Client: My target is a PTS EIIA type-2 domain-containing protein from a Spirochaetaceae bacterium: MVSLLSYISTDRIVEIDSQQREEILKQLIAKALEGEAPELQDKVFKEITSKSHKKEVNMGKGFALAHARIEGIEDIHVSVGLLPKKVKYRKGDPVHTIFCIAIPNDMSRIYLSLMARLTRMLSLPDAGAKFDKGDPAEIVAFIENFEQ

My starting binder is an antibody Fv: VH: QVQLLESGGKLVKPGGSLRLSCAASGFTFGKQDMIWIRQAPGKGLEWISYIRQNMNKEIYADSLMGRFTISRDNAKNSLYLQMNSLRTEDTAVYYCARADILVPLPNNDIYYIQHWGQGTLVTVSS VL: DIVMTQSPLSLPVTPGEPASISCRSSQSVDIGSLFNNWEWYLQKPGQSPQLLIYLDDLSASGVPDRFSGSGSGTDFTLKISRVEAEDAGVYYCMQNLEFPLTFGGGTKVEIK

Folding the sequences together gives this model.
């Protein structure tokens, strides 16, 4: 059983005052990989922005996801970007919140469970308002309440 | 247990029309996406059409050239394929199948196709 | 359209021996480098297709552990570690990354 709170805490949440895709991604990646070798950040950026499909996904209701599998990490790393200036990000609703997820090669089954749990939480009626408000402590409390 | 049972396959003449049905049981039909796939005798598998649970998106193989219509009746737990202007190359076993959604995403559902019916044979011949 | 190319077309195998079936896609079928949207099916004579493997190496319910999937990008392999008589039939790969959903041409596995 995969817990969102294992990967998301207030220190994983960052406010990003840019509307530029590459700057947003770089700040998300830096937050997600705090404590890892700095060269991994470039590796994740290249993987997310590669020509493959579905690495950057507009999830609807103001949410987006950027994710990639990389070598050199031992666990899943998550960051949450709060976008006070909502951004057109892929086709879909303007985005106020973007999740960045880096995944080691051998944790694909765990990540599938994590994604399913994340999407279920984000489907709750008040999820959009809670994340758009932009208070990291309230966001973590919302996740805690969902996981009870 | 999930069960899908196709019916309505028979011999029809070129230019004719036929409606196939798929009766579903053992799951909440109105919450699942559904698929038609066919197989000509001695040939491989060919995807035909896909329909969302809420019927807000219906997708067809271009090779059908608008001759087929997928539909569903969630109250009757039934999936349909209306086939018009039939041609000899439409001769095939027609399968209905269920898309098993693992992660729902607005434009990029992650799914697999495990549950298939037994198929119903359509023969188009003069 | 993503074209799925299978090889070989026919594969005679001695019971107890390994077997390997290849599939190549004309475009990458991966989701964020996490999951590859290909599936493997077995169709036994007179039956509908049976799902064996989905999302890289996940086994469908009831599938023996002698079946395994692997690959990345555009090259995918189904392996049967020790072929049994009941494994005879036609094997298909399929991608469900994008519409149209497309299948490989099939590989007929025959037990000698």
């Amino acid at each position: 059983m995969v817990s969102l709170l294992s990967y998301i805490s207030t220190d994983r949440i960052v406010e990003i005052d840019s509307q530029q895709r590459e700057e947003i991604l770089k700040q998300l990646i830096a937050k997600a990989l705090e404590g890892e070798a700095p060269e991994l950040q470039d590796k994740v950026f290249k993987e997310i922005t590669s020509k493959s499909h579905k690495k950057e996904v507009n999830m609807g209701k103001g949410f987006a996801l950027a994710h990639a599998r990389i070598e050199g990490i031992e666990d899943i790393h998550v960051s949450v970007g709060l976008l006070p200036k909502k951004v057109k990000y892929r086709k879909g609703d303007p985005v106020h919140t973007i999740f960045c997820i880096a995944i080691p090669n051998d944790m694909s089954r765990i990540y599938l469970s994590l994604m399913a749990r994340l999407t279920r939480m984000l489907s709750l009626p008040d999820a959009g308002a809670k994340f758009d408000k932009g208070d990291p402590a309230e966001i973590v409390a919302f996740i805690e309440n969902f996981e009870q | 247990q999930v069960q899908l049972l196709e019916s309505g396959g028979k011999l029809v003449k070129p230019g004719g029309s036929l409606r196939l049905s798929c009766a579903a049981s053992g799951f909440t039909f109105g919450k699942q996406d559904m698929i038609w796939i066919r197989q000509a005798p001695g040939k491989g598998l060919e995807w035909i059409s896909y329909i969302r649970q809420n019927m807000n998106k219906e997708i067809y193989a271009d090779s059908l050239m608008g001759r087929f219509t997928i539909s569903r009746d969630n109250a009757k737990n039934s999936l349909y394929l209306q086939m018009n202007s039939l041609r000899t190359e439409d001769t095939a076993v027609y399968y209905c199948a269920r898309a098993d959604i693992l992660v729902p995403l607005p434009n990029n559902d992650i799914y697999y196709i495990q549950h298939w019916g037994q198929g119903t044979l359509v023969t188009v011949s003069s | 359209d993503i074209v799925m190319t299978q090889s070989p077309l026919s594969l005679p195998v001695t019971p107890g021996e390994p077997a390997s079936i290849s599939c190549r896609s004309s475009q990458s079928v991966d989701i964020g480098s996490l999951f590859n949207n290909w599936e493997w099916y077995l169709q036994k004579p007179g039956q509908s297709p049976q799902l064996l493997i989905y999302l890289d190496d996940l086994s469908a319910s009831g599938v023996p552990d002698r079946f395994s999937g692997s690959g990345s990008g555009t090259d995918f392999t189904l392996k049967i570690s020790r072929v049994e008589a009941e494994d005879a039939g036609v094997y298909y790969c399929m991608q469900n990354l994008e519409f149209p959903l497309t299948f490989g041409g099939g590989t007929k596995v025959e037990i000698k």

What does the site look like?

Consultant: These binders are neither made nor tested, so all structures and binding effects are predictions. Numbering is sequential along each chain, with no antibody scheme.

The target offers a helical surface, including R109, Y111, L112, M115 and A116, beside strand residues M59, H67 and R69 and a loop bearing K54 and K55. Heavy-chain CDR3 meets the helical surface and M59. Light-chain CDR1 spans loop, strand and helix, while light-chain CDR2 reaches target R69, R109 and L112. Each variant is compared with the parent, the best design so far.

Client: Heavy-chain V103, in CDR3, rests against target M115 and A116. How would V103L change the binder's engagement with the target?

Consultant: It weakens predicted engagement. No reliable bound arrangement emerges, so there are no new contacts to interpret. Leucine is still hydrophobic, but its extra length may fit poorly against the helix.

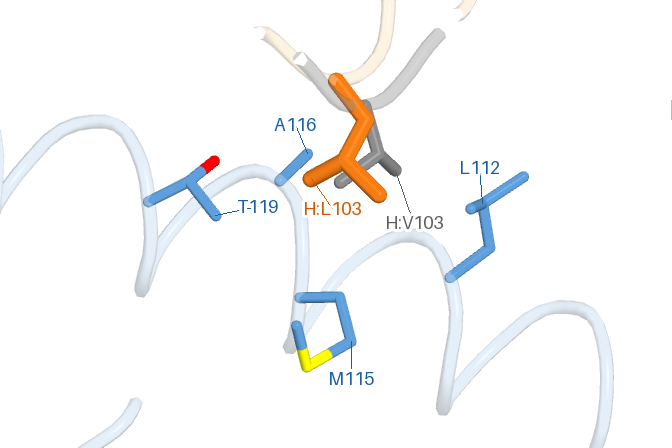
Heavy-chain V103L is shown with the old side chain gray, the new one orange, and target L112, M115, A116 and T119 blue. Each close-up shows one of several predicted models, with close polar atoms joined by dashes; the text counts only contacts that most of the models share.

Client: Light-chain L34, in CDR1, touches target H67, R69, I103 and Y111, and its backbone hydrogen-bonds to R69. If I drop L34E, am I missing a better binder?

Consultant: No, it is predicted to bind about the same, so the parent stays. Glutamate keeps much of the packing and forms a salt bridge with target K55, but sits near the like charge of target E47. Light-chain D56 also loses its salt bridge to target R69. The gains and losses may cancel.

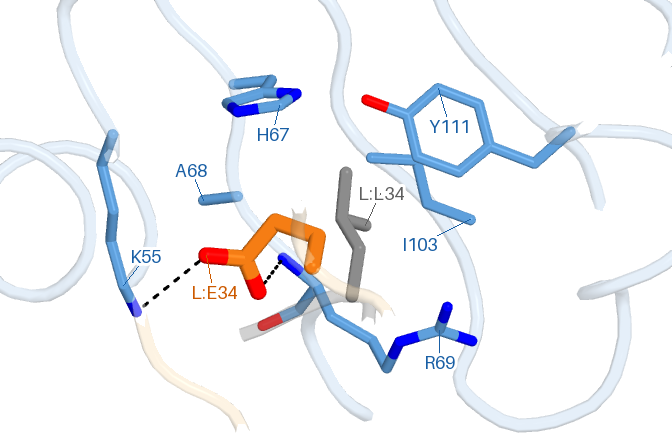
Light-chain L34E is shown with target K55, H67, A68, R69, I103 and Y111.

Client: Light-chain G32, also in CDR1, only grazes the target around K54 and H67. What's your verdict on G32L: a help, a hindrance, or neither?

Consultant: A help in the predictions, and it becomes the parent. Leucine lies against target H67 and M115, with a backbone hydrogen bond to H67. Nearby contacts rearrange: light-chain D30 gains a salt bridge to target K54, while light-chain D56 loses its bridge to target R69. The likely benefit is a hydrophobic side chain filling space that glycine leaves empty.

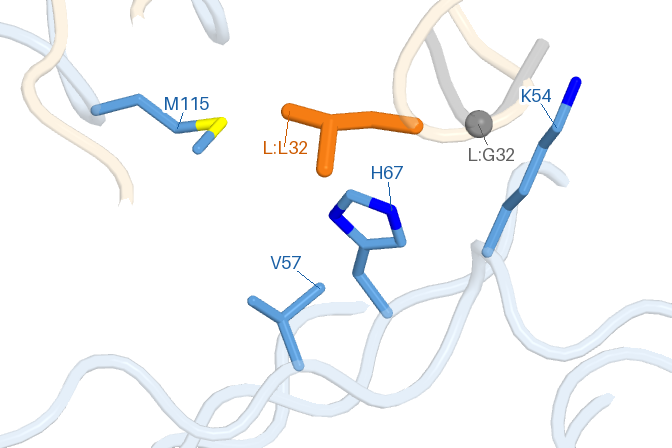
Light-chain G32L is shown with target K54, V57, H67 and M115, the old binder laid onto the new pose.

Client: Heavy-chain V103 still meets target M115 and A116. Good or bad for binding: V103W?

Consultant: Bad, by a large predicted margin. The antibody has no dependable placement on the target. Tryptophan's double ring is probably too bulky for the space valine occupies.

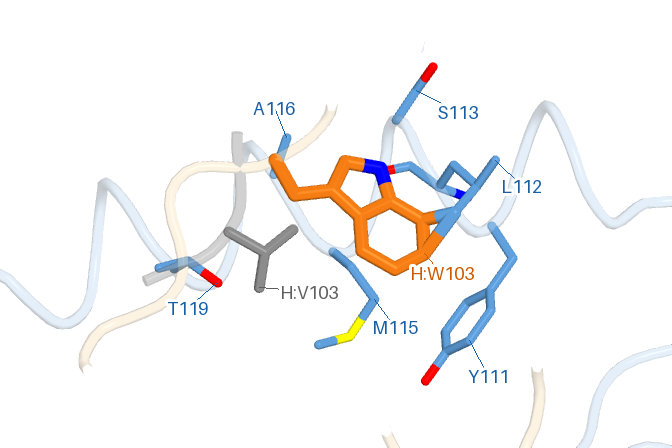
Heavy-chain V103W is shown with target Y111, L112, S113, M115, A116 and T119.

Client: Light-chain L58, in CDR2, leans on target R109. How would L58A change engagement?

Consultant: It greatly weakens modelled engagement and leaves the binding arrangement uncertain. Arginine has a hydrocarbon stretch that nonpolar groups can lie against, and alanine may be too short to reach it.

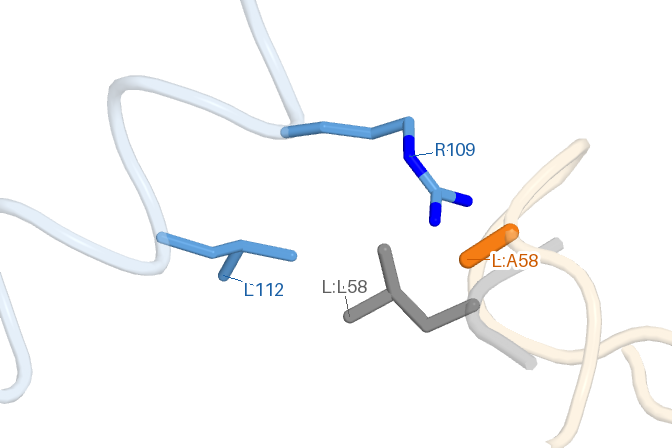
Light-chain L58A is shown with target R109 and L112.

Client: Light-chain S33, in CDR1, touches target K55. I'm tempted to drop S33M from the panel. Would that mean missing a better binder?

Consultant: No, drop it; predicted binding declines sharply. There is no trustworthy complex to inspect, but a long side chain may crowd this part of the loop.

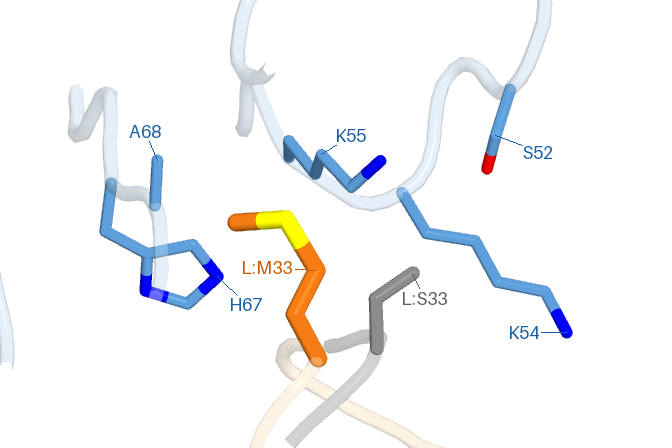
Light-chain S33M is shown with target S52, K54, K55, H67 and A68, the variant laid onto the earlier design's pose.

Client: Light-chain L32 contacts target H67 and M115, with that backbone bond to H67. Is L32V a help, a hindrance, or neither?

Consultant: A major hindrance in the predictions, with no convincing bound structure. Valine is shorter and branches next to the backbone, so it may lose leucine's reach while constraining the loop. Being hydrophobic is apparently not enough here.

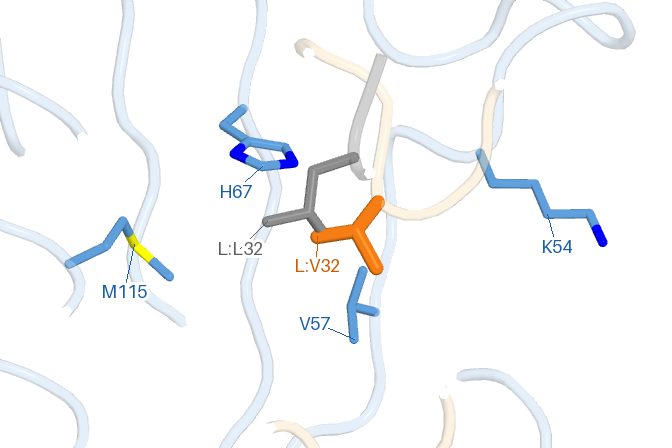
Light-chain L32V is shown with target K54, V57, H67 and M115.

Client: Light-chain S59, in CDR2, has no consistent contact with the target. Good or bad for binding: S59D?

Consultant: Bad, as computed. Aspartate adds a negative charge but makes no lasting contact either, so the contacts don't explain the decline.

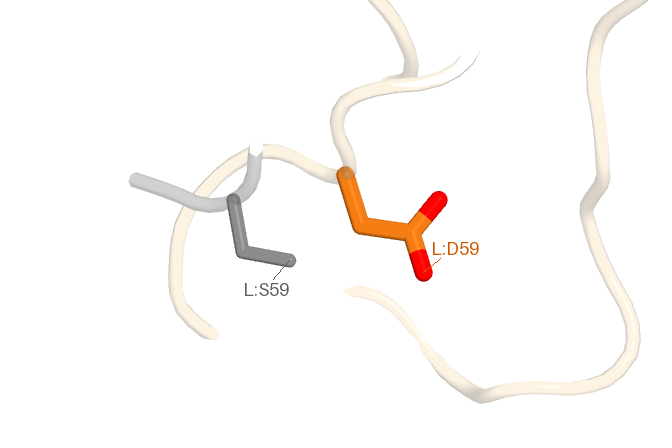
Light-chain S59D is shown with no target residue close enough to draw.

Client: Back to light-chain L58, against target R109. How would L58F change engagement?

Consultant: It strengthens predicted engagement, making light-chain G32L+L58F the parent. Phenylalanine touches both R109 and L112 on the target. Heavy-chain I110 also picks up contact with target L112, while light-chain L55 loses it. The broad, flat ring plausibly covers this helical patch better than leucine does.

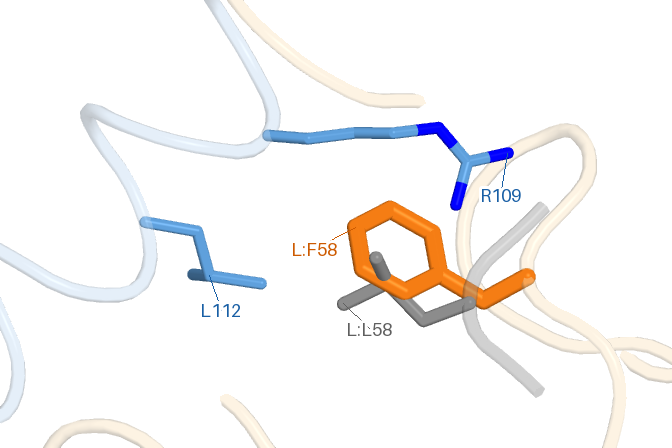
Light-chain L58F is shown with target R109 and L112.

Client: Light-chain L34 now rests on target H67 and Y111, its backbone bonded to target R69. Would I miss a better binder by dropping L34E on this parent?

Consultant: No, drop it; expected binding declines. Glutamate forms a salt bridge with target R69 and still touches Y111, but loses the H67 contact and the backbone bond. The charge pair probably doesn't repay those losses. A replacement that is neutral on one parent can be costly on another.

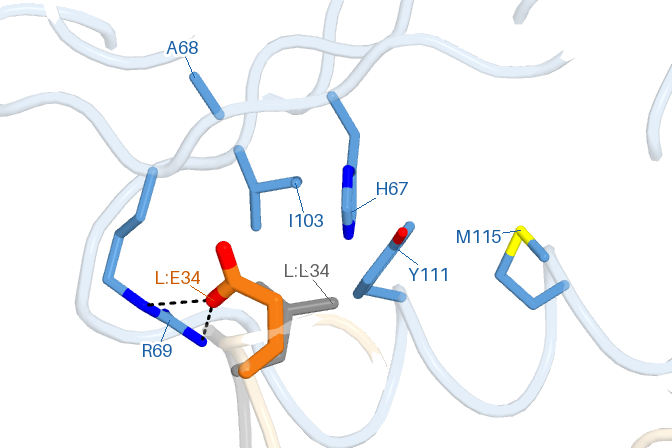
Light-chain L34E is shown with target H67, A68, R69, I103, Y111 and M115.

Client: Heavy-chain V103 now touches target T119 as well as M115 and A116. Could you give me your verdict on V103L in this setting?

Consultant: A large hindrance to predicted binding. Again the complex cannot be placed reliably. A decline on both parents supports the idea that this spot prefers valine's compact shape.

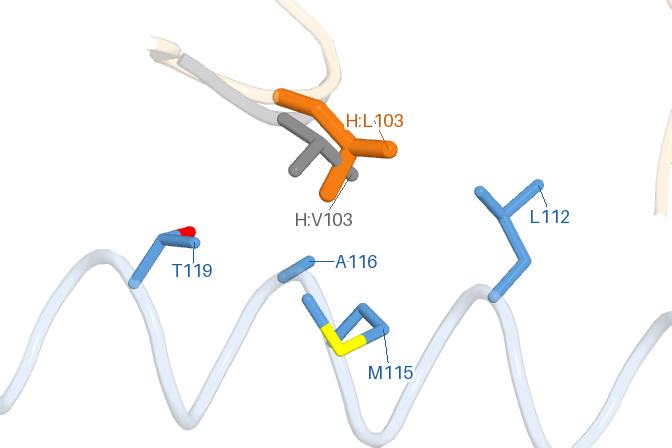
Heavy-chain V103L is shown with target L112, M115, A116 and T119.

Client: Light-chain D30, in CDR1, has no persistent target contact in this parent. Good or bad: D30E?

Consultant: Very bad for modelled binding. Glutamate finds no stable partner either, but the antibody shifts, and light-chain L32 loses both its packing and its backbone bond with target H67. The charge is unchanged, so the extra length may act indirectly, by disturbing how the loop sits.

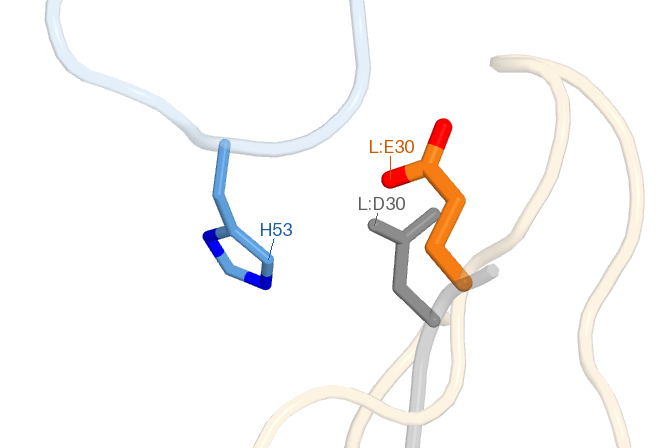
Light-chain D30E is shown with target H53.

Client: Heavy-chain Q53, in CDR2, makes no regular contact with the target. How would Q53N change engagement?

Consultant: It leaves predicted engagement about unchanged, and the parent stays. Asparagine also lacks a consistent partner, and heavy-chain I110 loses touch with target L112 at no evident cost. Shortening an amide side chain that isn't holding the target probably matters little.

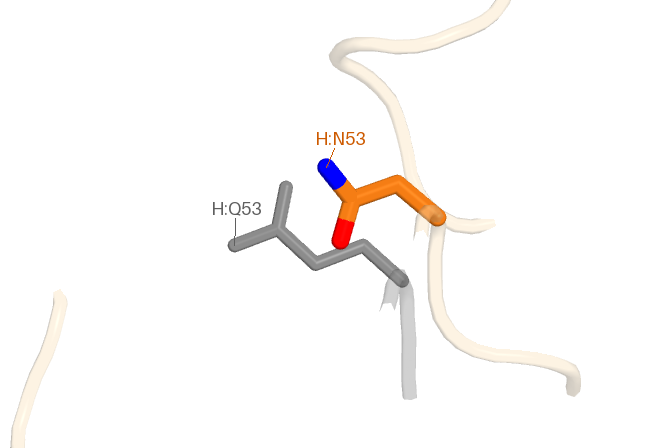
Heavy-chain Q53N is shown with no target residue close enough to draw.

Client: Heavy-chain V103K replaces the valine lying against target M115, A116 and T119. Would leaving it out mean missing a better binder?

Consultant: No, leave it out; computed binding falls steeply, and no credible complex emerges. Lysine is long and charged, probably a poor match for a snug, largely nonpolar patch.

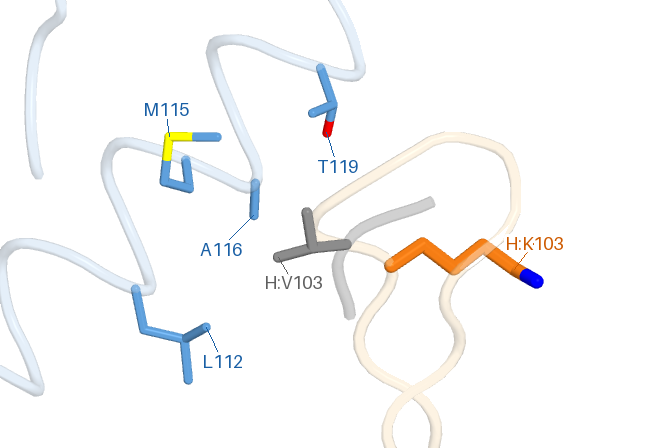
Heavy-chain V103K is shown with target L112, M115, A116 and T119.

Client: Light-chain F58 covers target R109 and L112. Is F58W a help, a hindrance, or neither?

Consultant: A severe hindrance, as predicted, with the antibody's position left in doubt. Taken with alanine, leucine and phenylalanine, this suggests a size window: the side chain must reach the helix, yet tryptophan is too large or the wrong shape.

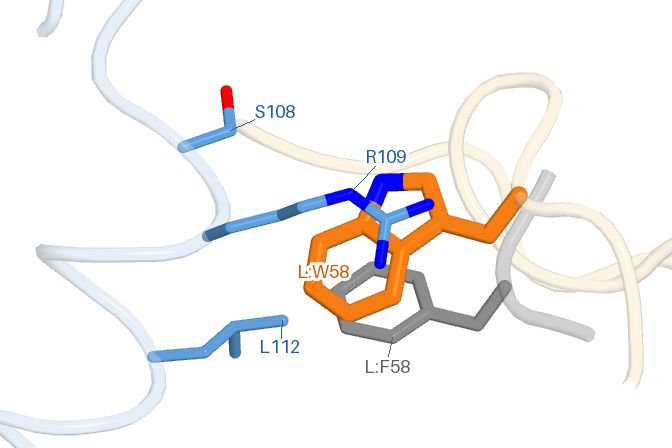
Light-chain F58W is shown with target S108, R109 and L112.

Client: Light-chain S33 still sits against target K55. Good or bad for binding: S33R?

Consultant: Bad, with a large predicted loss. Arginine forms a salt bridge with target E47, but also lies against target K55, bringing two positive charges together. Repulsion and bulk may outweigh the bridge, and the result with uncharged methionine suggests bulk matters by itself.

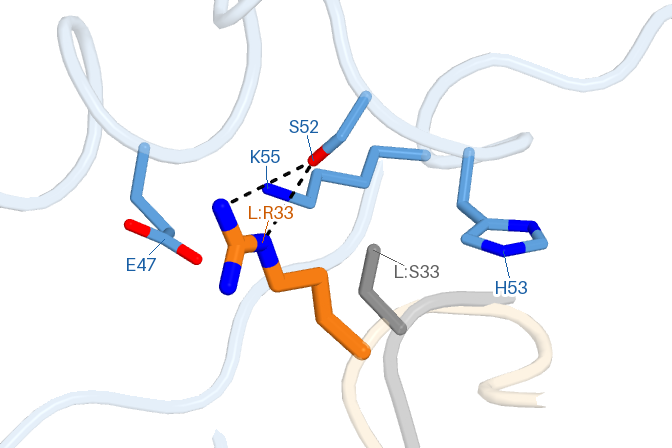
Light-chain S33R is shown with target E47, S52, H53 and K55.

Client: And how would light-chain S33G, replacing that same serine beside target K55, change engagement?

Consultant: It strengthens predicted engagement and is carried forward. Glycine only brushes target K54 and K55, while neighbouring light-chain L34 gains contact with target A68. Heavy-chain I110 loses its contact with target L112. Removing the side chain may give the loop room and flexibility to seat its leucines, which fits the poor showing of both longer residues.

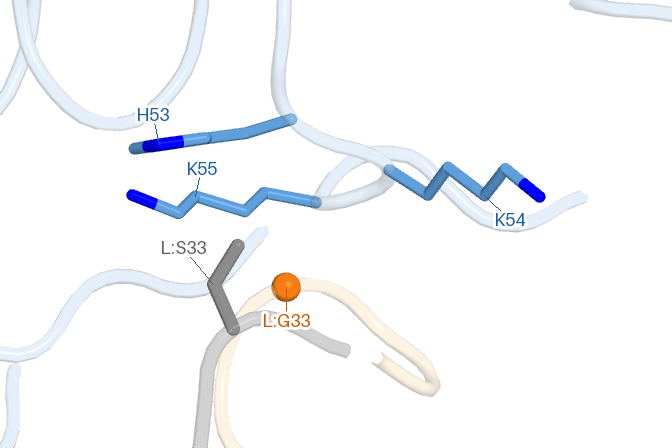
Light-chain S33G is shown with target H53, K54 and K55.

Client: Which design comes out best overall?

Consultant: Light-chain G32L+S33G+L58F, with the heavy chain unchanged. It is predicted to bind far better than the start, and its interface is modelled with confidence. Its sequence is: VH: QVQLLESGGKLVKPGGSLRLSCAASGFTFGKQDMIWIRQAPGKGLEWISYIRQNMNKEIYADSLMGRFTISRDNAKNSLYLQMNSLRTEDTAVYYCARADILVPLPNNDIYYIQHWGQGTLVTVSS VL: DIVMTQSPLSLPVTPGEPASISCRSSQSVDILGLFNNWEWYLQKPGQSPQLLIYLDDFSASGVPDRFSGSGSGTDFTLKISRVEAEDAGVYYCMQNLEFPLTFGGGTKVEIK

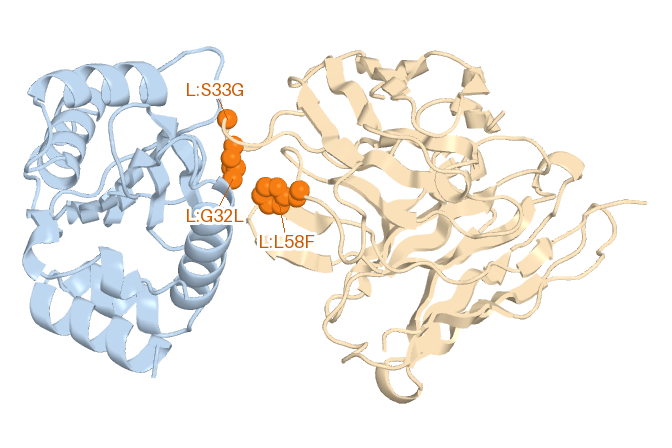
The whole final complex is shown with the target pale blue, the binder pale orange, and side chains that differ from the start as orange spheres.

Client: So what does this target want from a binder?

Consultant: The predictions favor closely fitted hydrophobic side chains, supported by backbone hydrogen bonds. Light-chain L32 lies against target V57, H67 and M115, and light-chain L34 against target H67, A68, R69 and Y111. Their backbones bond to target H67 and R69 respectively, and glycine is the preferred residue between them.

On the helical surface, they favor compact heavy-chain V103 against target L112, M115 and A116, and the single ring of light-chain F58 across target R109 and L112. Light-chain F35 on target L112 and heavy-chain P106 on target M59 complete the interface, though no variant probes either.

They argue against larger residues at heavy-chain 103, long ones at light-chain 33, valine at light-chain 32, and alanine or tryptophan at light-chain 58. None of the charged replacements improves predicted binding, even when it forms a salt bridge. Light-chain D30 and S59 also deserve caution, since a replacement can lower predicted binding at a position with no firm target contact.